# Substitutions in a minibinder against a DUF1508 domain-containing protein

A phenylalanine on a helix, next to an open strand edge, lies at the center of this site on the DUF1508 domain-containing protein from a Deltaproteobacteria bacterium. The binder is a 94-residue minibinder. All structures and binding effects described here come from computation, not from experiment.

Target sequence: MKVMKTNMEDRSRYRITDSHRNQTFVGELRKDRDTYAWTWKGHIDFTDGHNFEFASQRSFVTAVEAEDYLRRFACARIDNRLSTMQPNRL

Starting binder sequence: MSKNLSYESLTFKANGFIITILLFKDGGIIPYKETDSKAEVFEPSPKASKESEKEIRKLIKEFVKRVKKIKKGDKEGLIKLMRKLTKDIDEVIQ

Computed backbone of the complex, before any changes:
């Protein structure tokens, strides 16, 4: 049996970086000390240099749910921008 | 994971805001307002049943009507409507 060592600071705040369709997004998730709810903020860096910022207003019960919805949002927003770009641009 | 989960989107412009509601196949809903460079996301309820989905669509229609009636640039009014939509959806799911 192996005990996992974790940084306790990371339990209430952490950052993710991932990509979707070659666009990078970064999110920071934070647990509010008073409400126990998770919120997130972040940005998407498009390959053409455009930067798109975002933040959740509503809070989530768990970090897992918060991260899932952050990823859903970022991916959907990337899809939206890429689908409205001119096809002959790339 | 649930990457590539199918979703529908509804986007409309009212009172100087661009508003999008994402409805995922598992019933997840993400409403947000945006400008060209940033979005403010109001996380809605989790998964909904098919019957609940019918009621949620009604709530979205009523929300759209109300957003069209608020004064242009009324940021507080829009935030209140978005929060009410989230609360009403939660009540339907519960």
């Amino acid at each position: 049996m192996k005990v996992m060592k974790t940084n306790m600071e990371d339990r209430s705040r952490y950052r993710i970086t991932d990509s979707h369709r070659n666009q990078t997004f970064v999110g920071e998730l934070r647990k509010d000390r008073d409400t126990y709810a998770w919120t997130w903020k972040g940005h998407i860096d498009f390959t053409d240099g455009h930067n798109f910022e975002f933040a959740s207003q509503r809070s989530f019960v768990t970090a897992v749910e918060a991260e899932d919805y952050l990823r859903r949002f970022a991916c959907a927003r990337i899809d939206n921008r890429l689908s409205t770009m001119q096809p002959n641009r790339l | 994971m649930s990457k590539n989960l199918s979703y529908e989107s509804l986007t409309f412009k009212a009172n100087g805001f661009i508003i999008t509601i994402l409805l995922f196949k598992d019933g997840g809903i993400i409403p947000y307002k945006e400008t060209d460079s940033k979005a403010e996301v109001f996380e809605p309820s989790p998964k909904a049943s098919k019957e609940s989905e019918k009621e949620i669509r009604k709530l979205i229609k009523e929300f759209v009507k109300r957003v069209k009636k608020i004064k242009k640039g009324d940021k507080e009014g829009l935030i209140k409507l978005m929060r009410k939509l989230t609360k009403d959806i939660d009540e339907v799911i519960q």

That phenylalanine, target F73, meets binder I30, Y32, A39 and V41. The binder's fourth strand pairs with the backbone of target E53, A55 and Q57, while its other strands face helical target residues from Y69 to D79. Each design is compared with the parent sequence, meaning the best one up to that point.

## 1. E91->K

E91->K is computed to be neutral and is not kept. Position 91 lies in the binder's second helix, where neither glutamate nor lysine makes a lasting contact with the target. The charge reversal is probably too remote to matter.

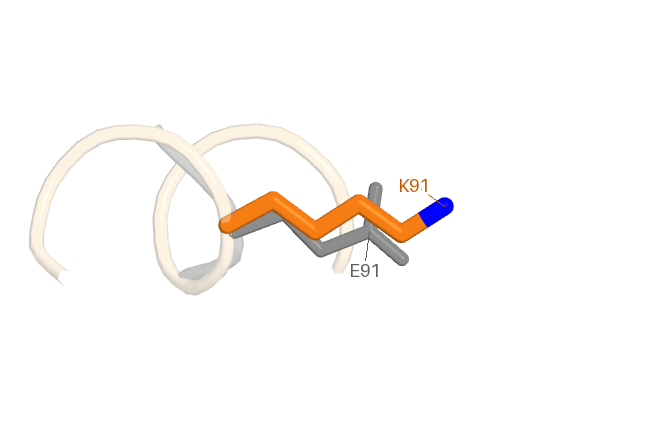
E91->K, with the old side chain in gray and the new one in orange; target residues, blue in the close-ups, are too distant to appear here. The close-ups each come from a single predicted structure, whose polar contacts are dashed; the text counts only contacts that most of the models share.

## 2. Y7->E

The substitution Y7->E is computed to be unfavorable, so tyrosine stays. From the binder's first strand, Y7 rests against target A76 and hydrogen-bonds to target D79. Glutamate keeps neither contact, plausibly because it lacks the ring and brings a negative charge toward an aspartate. Elsewhere, binder N4 gains contact with target R72, while binder A39 loses target F73.

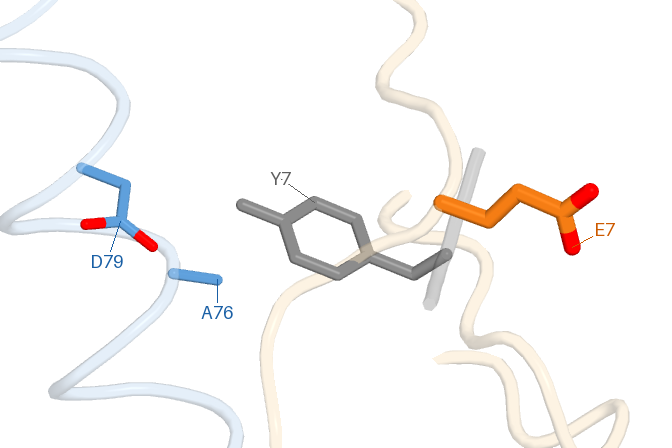
Y7->E with target A76 and D79.

## 3. K38->R

With K38->R, computed binding is essentially unchanged, and the parent sequence stands. Both side chains lie against target E53 from the binder's fourth strand. Each is long and positively charged, and arginine's broader head appears to add nothing here.

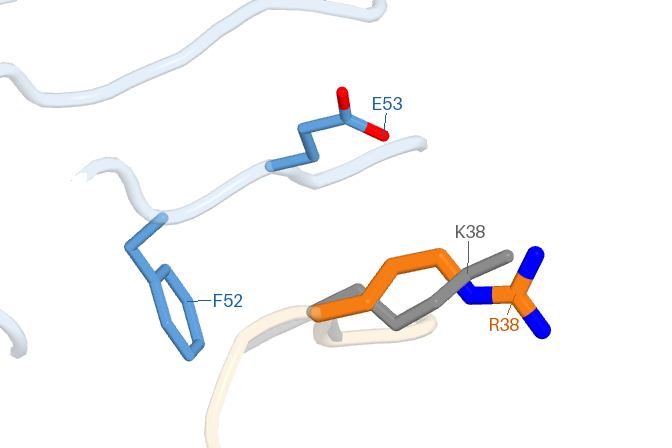
K38->R beside target F52 and E53.

## 4. S2->R

S2->R has no appreciable computed effect and is left behind. The serine, in the binder's N-terminal loop, only grazes target D68 and R72, and arginine finds no stable partner despite its reach. Binder A39 again loses its contact with target F73, which suggests that this loss alone does not explain the result of Y7->E.

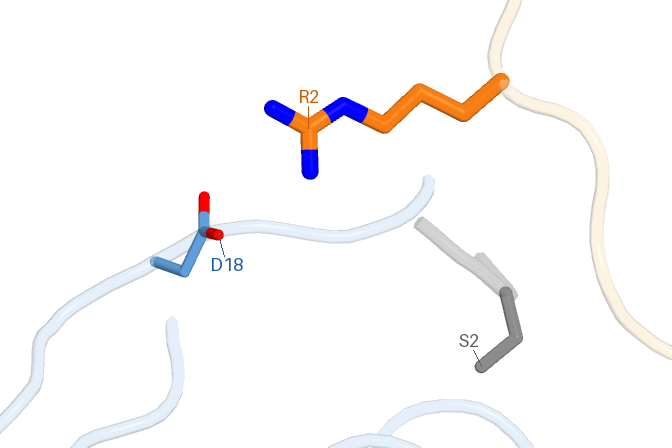
S2->R with target D18, the old binder superimposed on the new pose.

## 5. I30->A and F42->Q

Together, I30->A and F42->Q are computed to be strongly unfavorable, and both are dropped. In the parent sequence, I30 on the third strand nestles among target Y69, R72 and F73, while loop residue F42 leans on target Q57. The variant cannot be placed reliably on the target, so its contacts are unknown. Alanine would plausibly leave a hollow against the helix, but losing the ring at position 42 may contribute too.

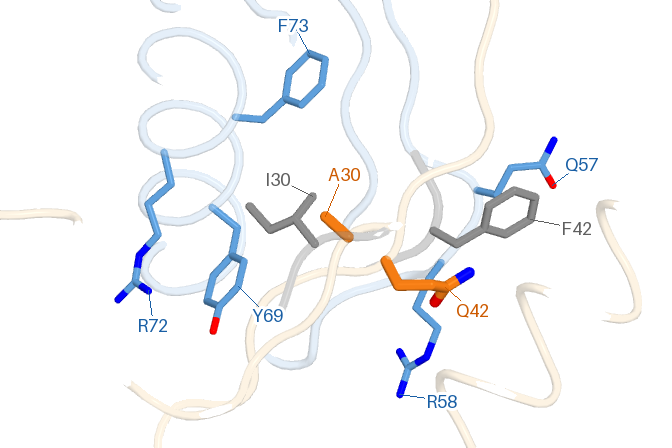
I30->A and F42->Q overlaid on the parent's pose, with target Q57, R58, Y69, R72 and F73.

## 6. I30->N and S37->G

The design carrying I30->N and S37->G is computed to be highly unfavorable and is discarded. No dependable binding geometry emerges. Asparagine would put a polar amide where binder I30 meets the target's aromatic rings. Glycine could still make the backbone hydrogen bond from binder S37 to target E53, but might loosen that loop. Either change could be responsible.

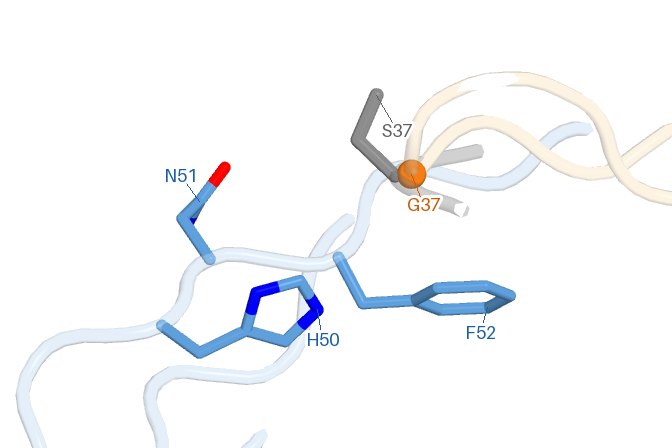
S37->G near target H50, N51 and F52.

## 7. L22->Y and I30->W

Combining L22->Y with I30->W is computed to be unfavorable by a wide margin, and the parent sequence is retained. Binder L22, on the second strand, normally touches target A76, about a helical turn from the patch that binder I30 covers. The variant's placement is too uncertain to assign contacts. Both new side chains are bulky aromatics and may hold the binder's sheet away from the helix.

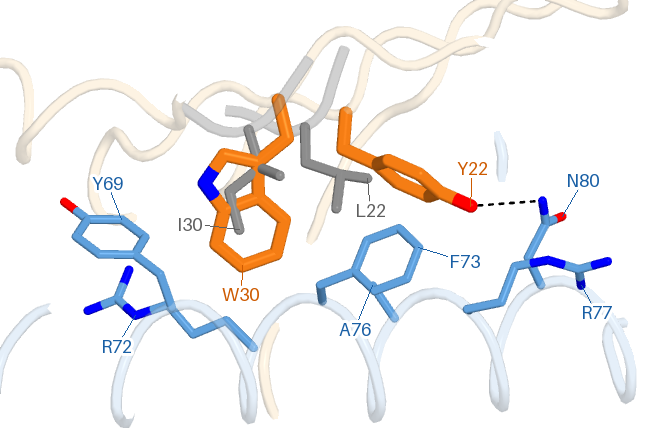
L22->Y and I30->W with target Y69, R72, F73, A76, R77 and N80.

## 8. G28->A

G28->A is computed to make little difference and is not adopted. Glycine in the binder's third strand just brushes target Y69 and R72, whereas alanine's methyl group settles against Y69. Meanwhile binder I30 loses contact with target F73, so the gain and the loss may cancel.

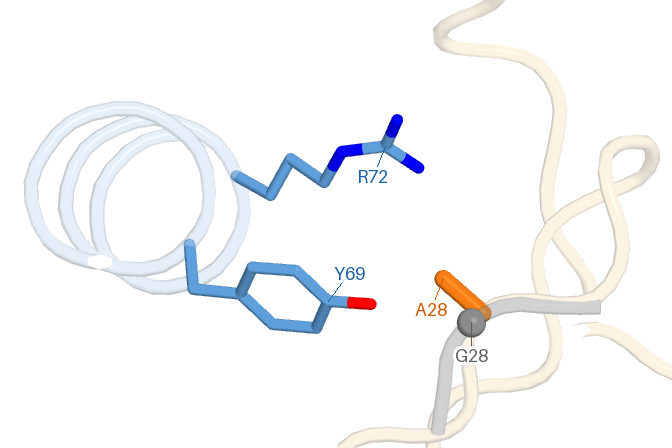
G28->A beside target Y69 and R72.

## 9. L22->P and F42->Y

A strongly unfavorable effect is computed for L22->P with F42->Y, and neither is carried forward. Binder L22 and F42 contact target A76 and Q57 respectively, but the variant yields no trustworthy complex. Proline is the likelier cause, since it lacks a backbone NH and tends to disrupt strands, whereas tyrosine only adds a hydroxyl. Neither is tested alone.

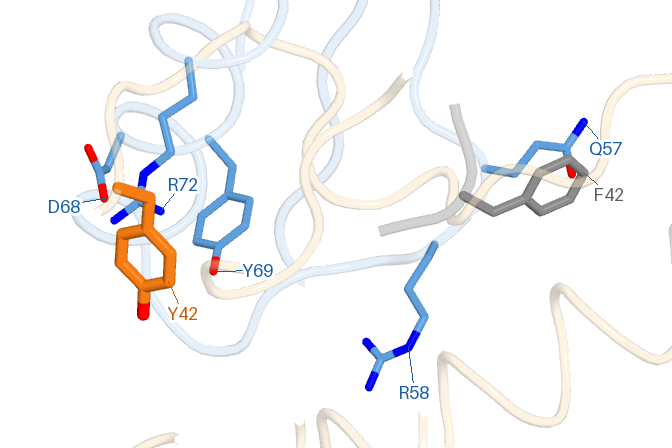
F42->Y overlaid on the parent's pose, with target Q57, R58, D68, Y69 and R72.

## 10. V41->Y and E43->W

V41->Y and E43->W are jointly computed to be unfavorable and are set aside. Binder V41 fits against target W40 and F73 and makes backbone hydrogen bonds with target A55 and Q57. Tyrosine keeps W40 and the A55 bond and reaches target S56 and F60, but gives up F73 and the Q57 bond. Binder W43 lies on target R58 as glutamate does, and binder I30 loses target R72. The larger ring at position 41 may pry open the end of the strand pairing, although tryptophan's share is unknown.

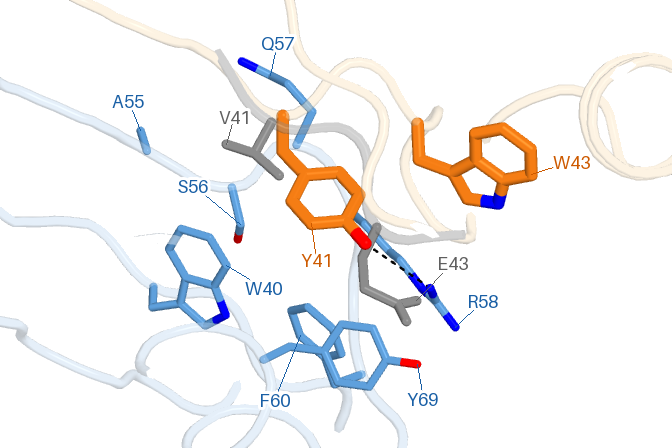
V41->Y and E43->W with target W40, A55, S56, Q57, R58 and F60.

## 11. E43->D

E43->D is computed to be favorable and enters the parent sequence. Glutamate, in the loop after the binder's fourth strand, lies against target R58. Aspartate keeps the negative charge on a shorter side chain and only skims target Q57 and R58. These lighter contacts do not account for the gain.

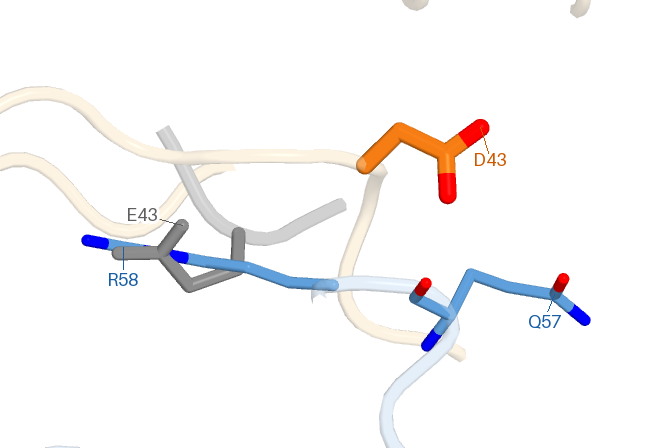
E43->D with target Q57 and R58, the old binder superimposed on the new pose.

## 12. T86->A

In the parent sequence that now carries D43, T86->A is computed to be unfavorable, and threonine remains. Neither residue at this position in the binder's second helix has a persistent target contact. The interface offers no explanation, though an effect on the binder's own fold is possible.

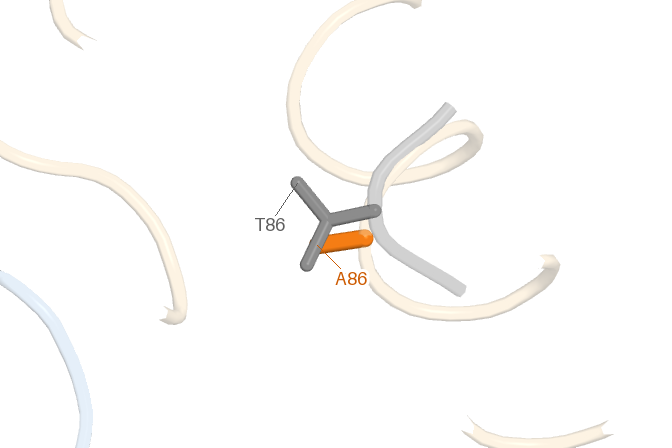
T86->A, with no target residue near enough to draw.

## 13. E40->H

The computed effect of E40->H is unfavorable, so it is not kept. Binder E40, on the fourth strand, lies alongside target Q57 and hydrogen-bonds to it. Histidine makes only glancing contact with target A55 and Q57. Losing that bond with nothing in return may explain the cost.

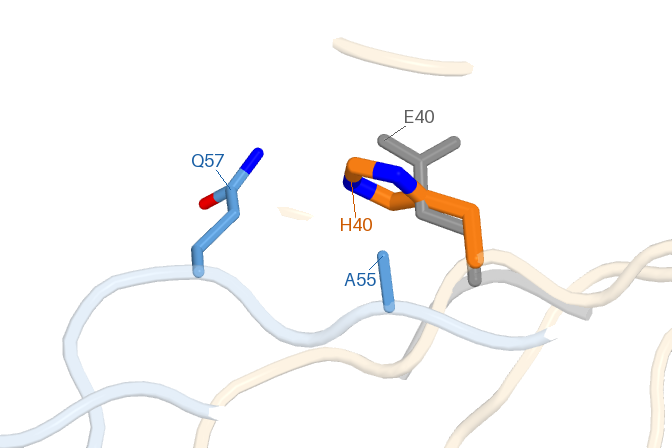
E40->H beside target A55 and Q57.

## 14. Y7->M and V64->F

Y7->M paired with V64->F is computed to be unfavorable, leaving the parent sequence as it is. Methionine loses the tyrosine's packing on target A76 and its hydrogen bond to target D79. Position 64, in the binder's first helix, has no lasting target contact before or after. Since uncharged methionine loses the same contacts as glutamate, position 7 seems to need tyrosine's ring and hydroxyl, though binder F64 may carry its own cost.

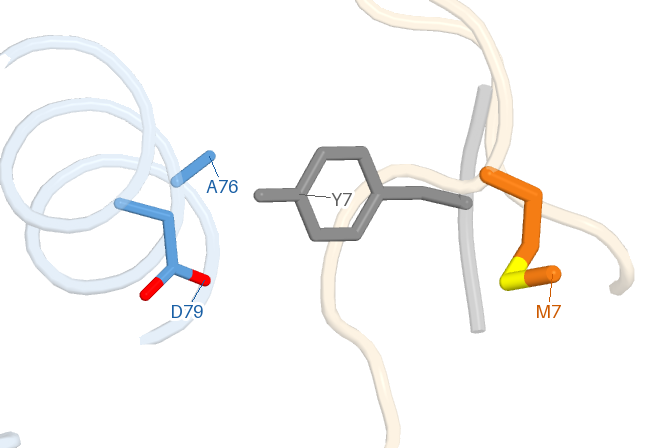
Y7->M with target A76 and D79.

## 15. D26->L and I30->L

D26->L and I30->L together are computed to be very unfavorable, and both are rejected. The variant has no well-defined position on the target. Leucine cannot make the salt bridge between binder loop residue D26 and target R72. At position 30 it preserves size and hydrophobicity but moves the branch point, which might spoil the fit against target Y69, R72 and F73. The two effects cannot be separated.

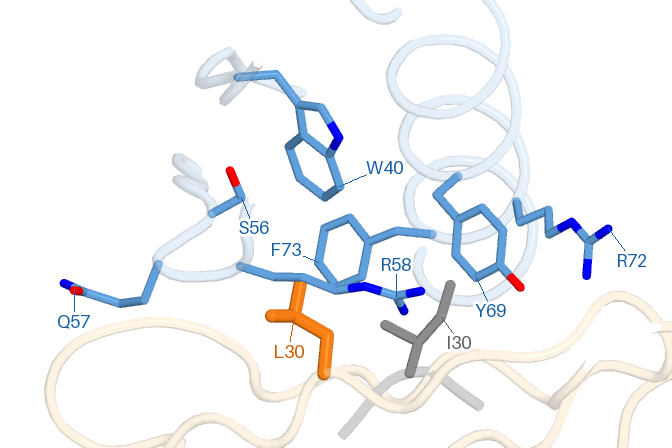
I30->L overlaid on the parent's pose, with target residues including W40, Y69, R72 and F73.

## 16. K25->A and K75->E

The pair K25->A and K75->E is computed to be favorable, and both join the parent sequence. Neither binder position, 25 in a loop or 75 in the second helix, holds a target contact before or after. Binder D43 now settles against target R58, while binder V41 loses a contact with target S56. A more negative binder may suit a site bearing R58, R72 and R77, but the direct contacts do not establish a cause.

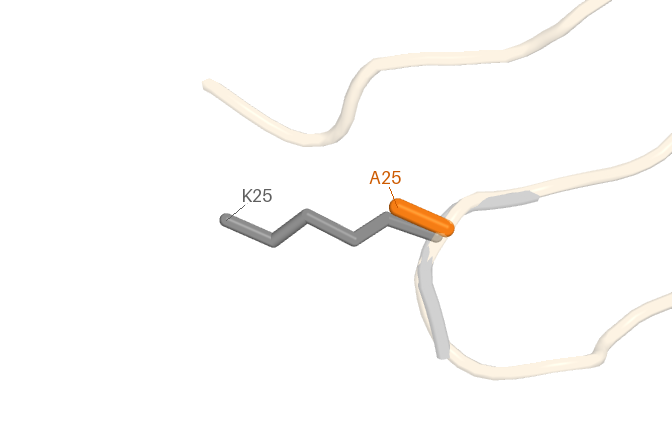
K25->A, with no target residue within drawing range.

## 17. T86->A

Repeated in the parent sequence with A25 and E75, T86->A is computed to be strongly unfavorable and is again discarded. Position 86 still makes no sustained target contact, and the only change at the interface is that binder P44 now touches target R58. That does not explain the penalty, whose recurrence suggests a structural role for the threonine within the binder.

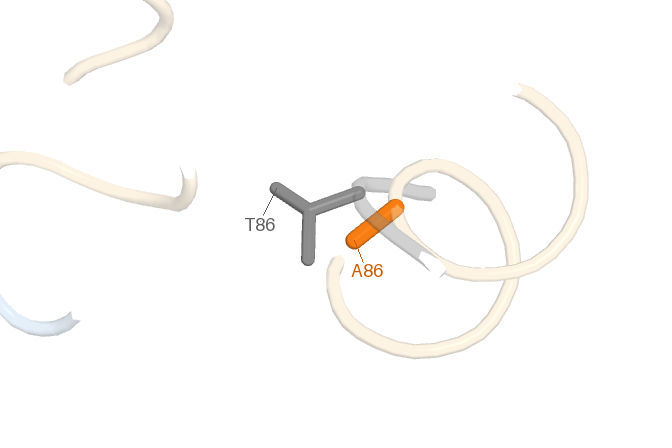
T86->A, with no target residue close enough to appear.

## 18. E40->L and D43->P

E40->L with D43->P is computed to be favorable, and both are kept. Binder L40 gives up the hydrogen bond to target Q57 and only brushes A55 and Q57. Binder D43 lies against target R58 and hydrogen-bonds to its backbone, whereas proline rests on target F60. Binder I30 also picks up contact with target R72.

Proline's nonpolar ring suits an aromatic partner and may stiffen the loop. Because histidine at position 40 has contacts like leucine's and is computed to be unfavorable, P43 may be offsetting a loss there, but no design isolates either substitution.

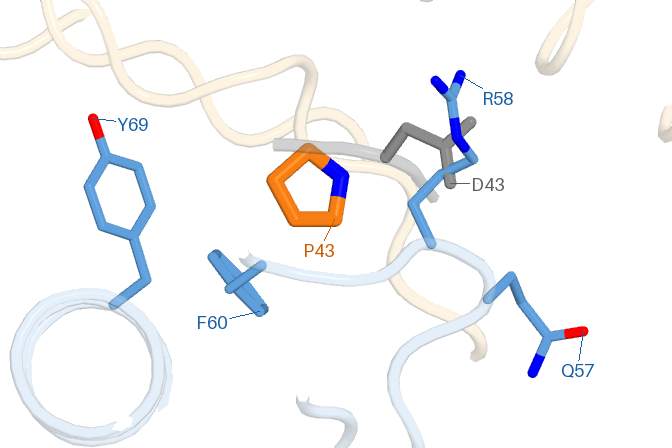
D43->P with target Q57, R58, F60 and Y69.

## The final design and what the target wants

Design 18 is the best overall and is computed to be far more favorable than the start. It carries K25->A, E40->L, E43->P (by way of aspartate) and K75->E, and its interface is predicted with confidence.

Final binder sequence: MSKNLSYESLTFKANGFIITILLFADGGIIPYKETDSKALVFPPSPKASKESEKEIRKLIKEFVKRVKKIKKGDEEGLIKLMRKLTKDIDEVIQ

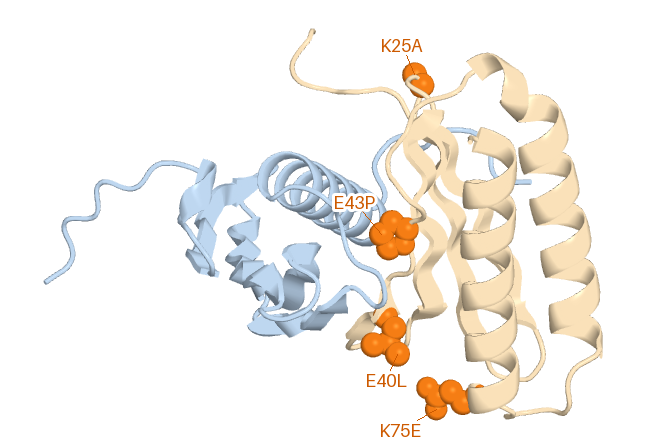
The final complex, with the target in pale blue, the binder in pale orange and the side chains that differ from the start as orange spheres.

The predictions favor a binder that pairs with the target's strand edge and covers the neighboring helix. Binder S37, A39 and V41 supply backbone hydrogen bonds to target E53, A55 and Q57. Compact nonpolar side chains suit this stretch, with A39 against target F52 and F73, and V41 against target W40 and F73.

Over the helix, the favored designs keep medium-sized aliphatic residues: binder I30 on target Y69, R72 and F73, and binder L22 on target A76. The binder's aromatic F24 and Y32 add cover. Around them, acidic D26 and E34 form salt bridges with target R72 and R77, and binder Y7 offers a ring to target A76 and a hydrogen bond to target D79. At the margins, the predictions favor P43 against target F60 in combination with L40, and the joint replacement of binder K25 and K75.

The predictions argue against replacing binder I30 or L22, enlarging V41 or removing the charge of D26, although each of these warnings rests on paired substitutions. They also favor keeping binder Y7 and T86, the latter despite its lack of a lasting target contact, and avoiding histidine at position 40.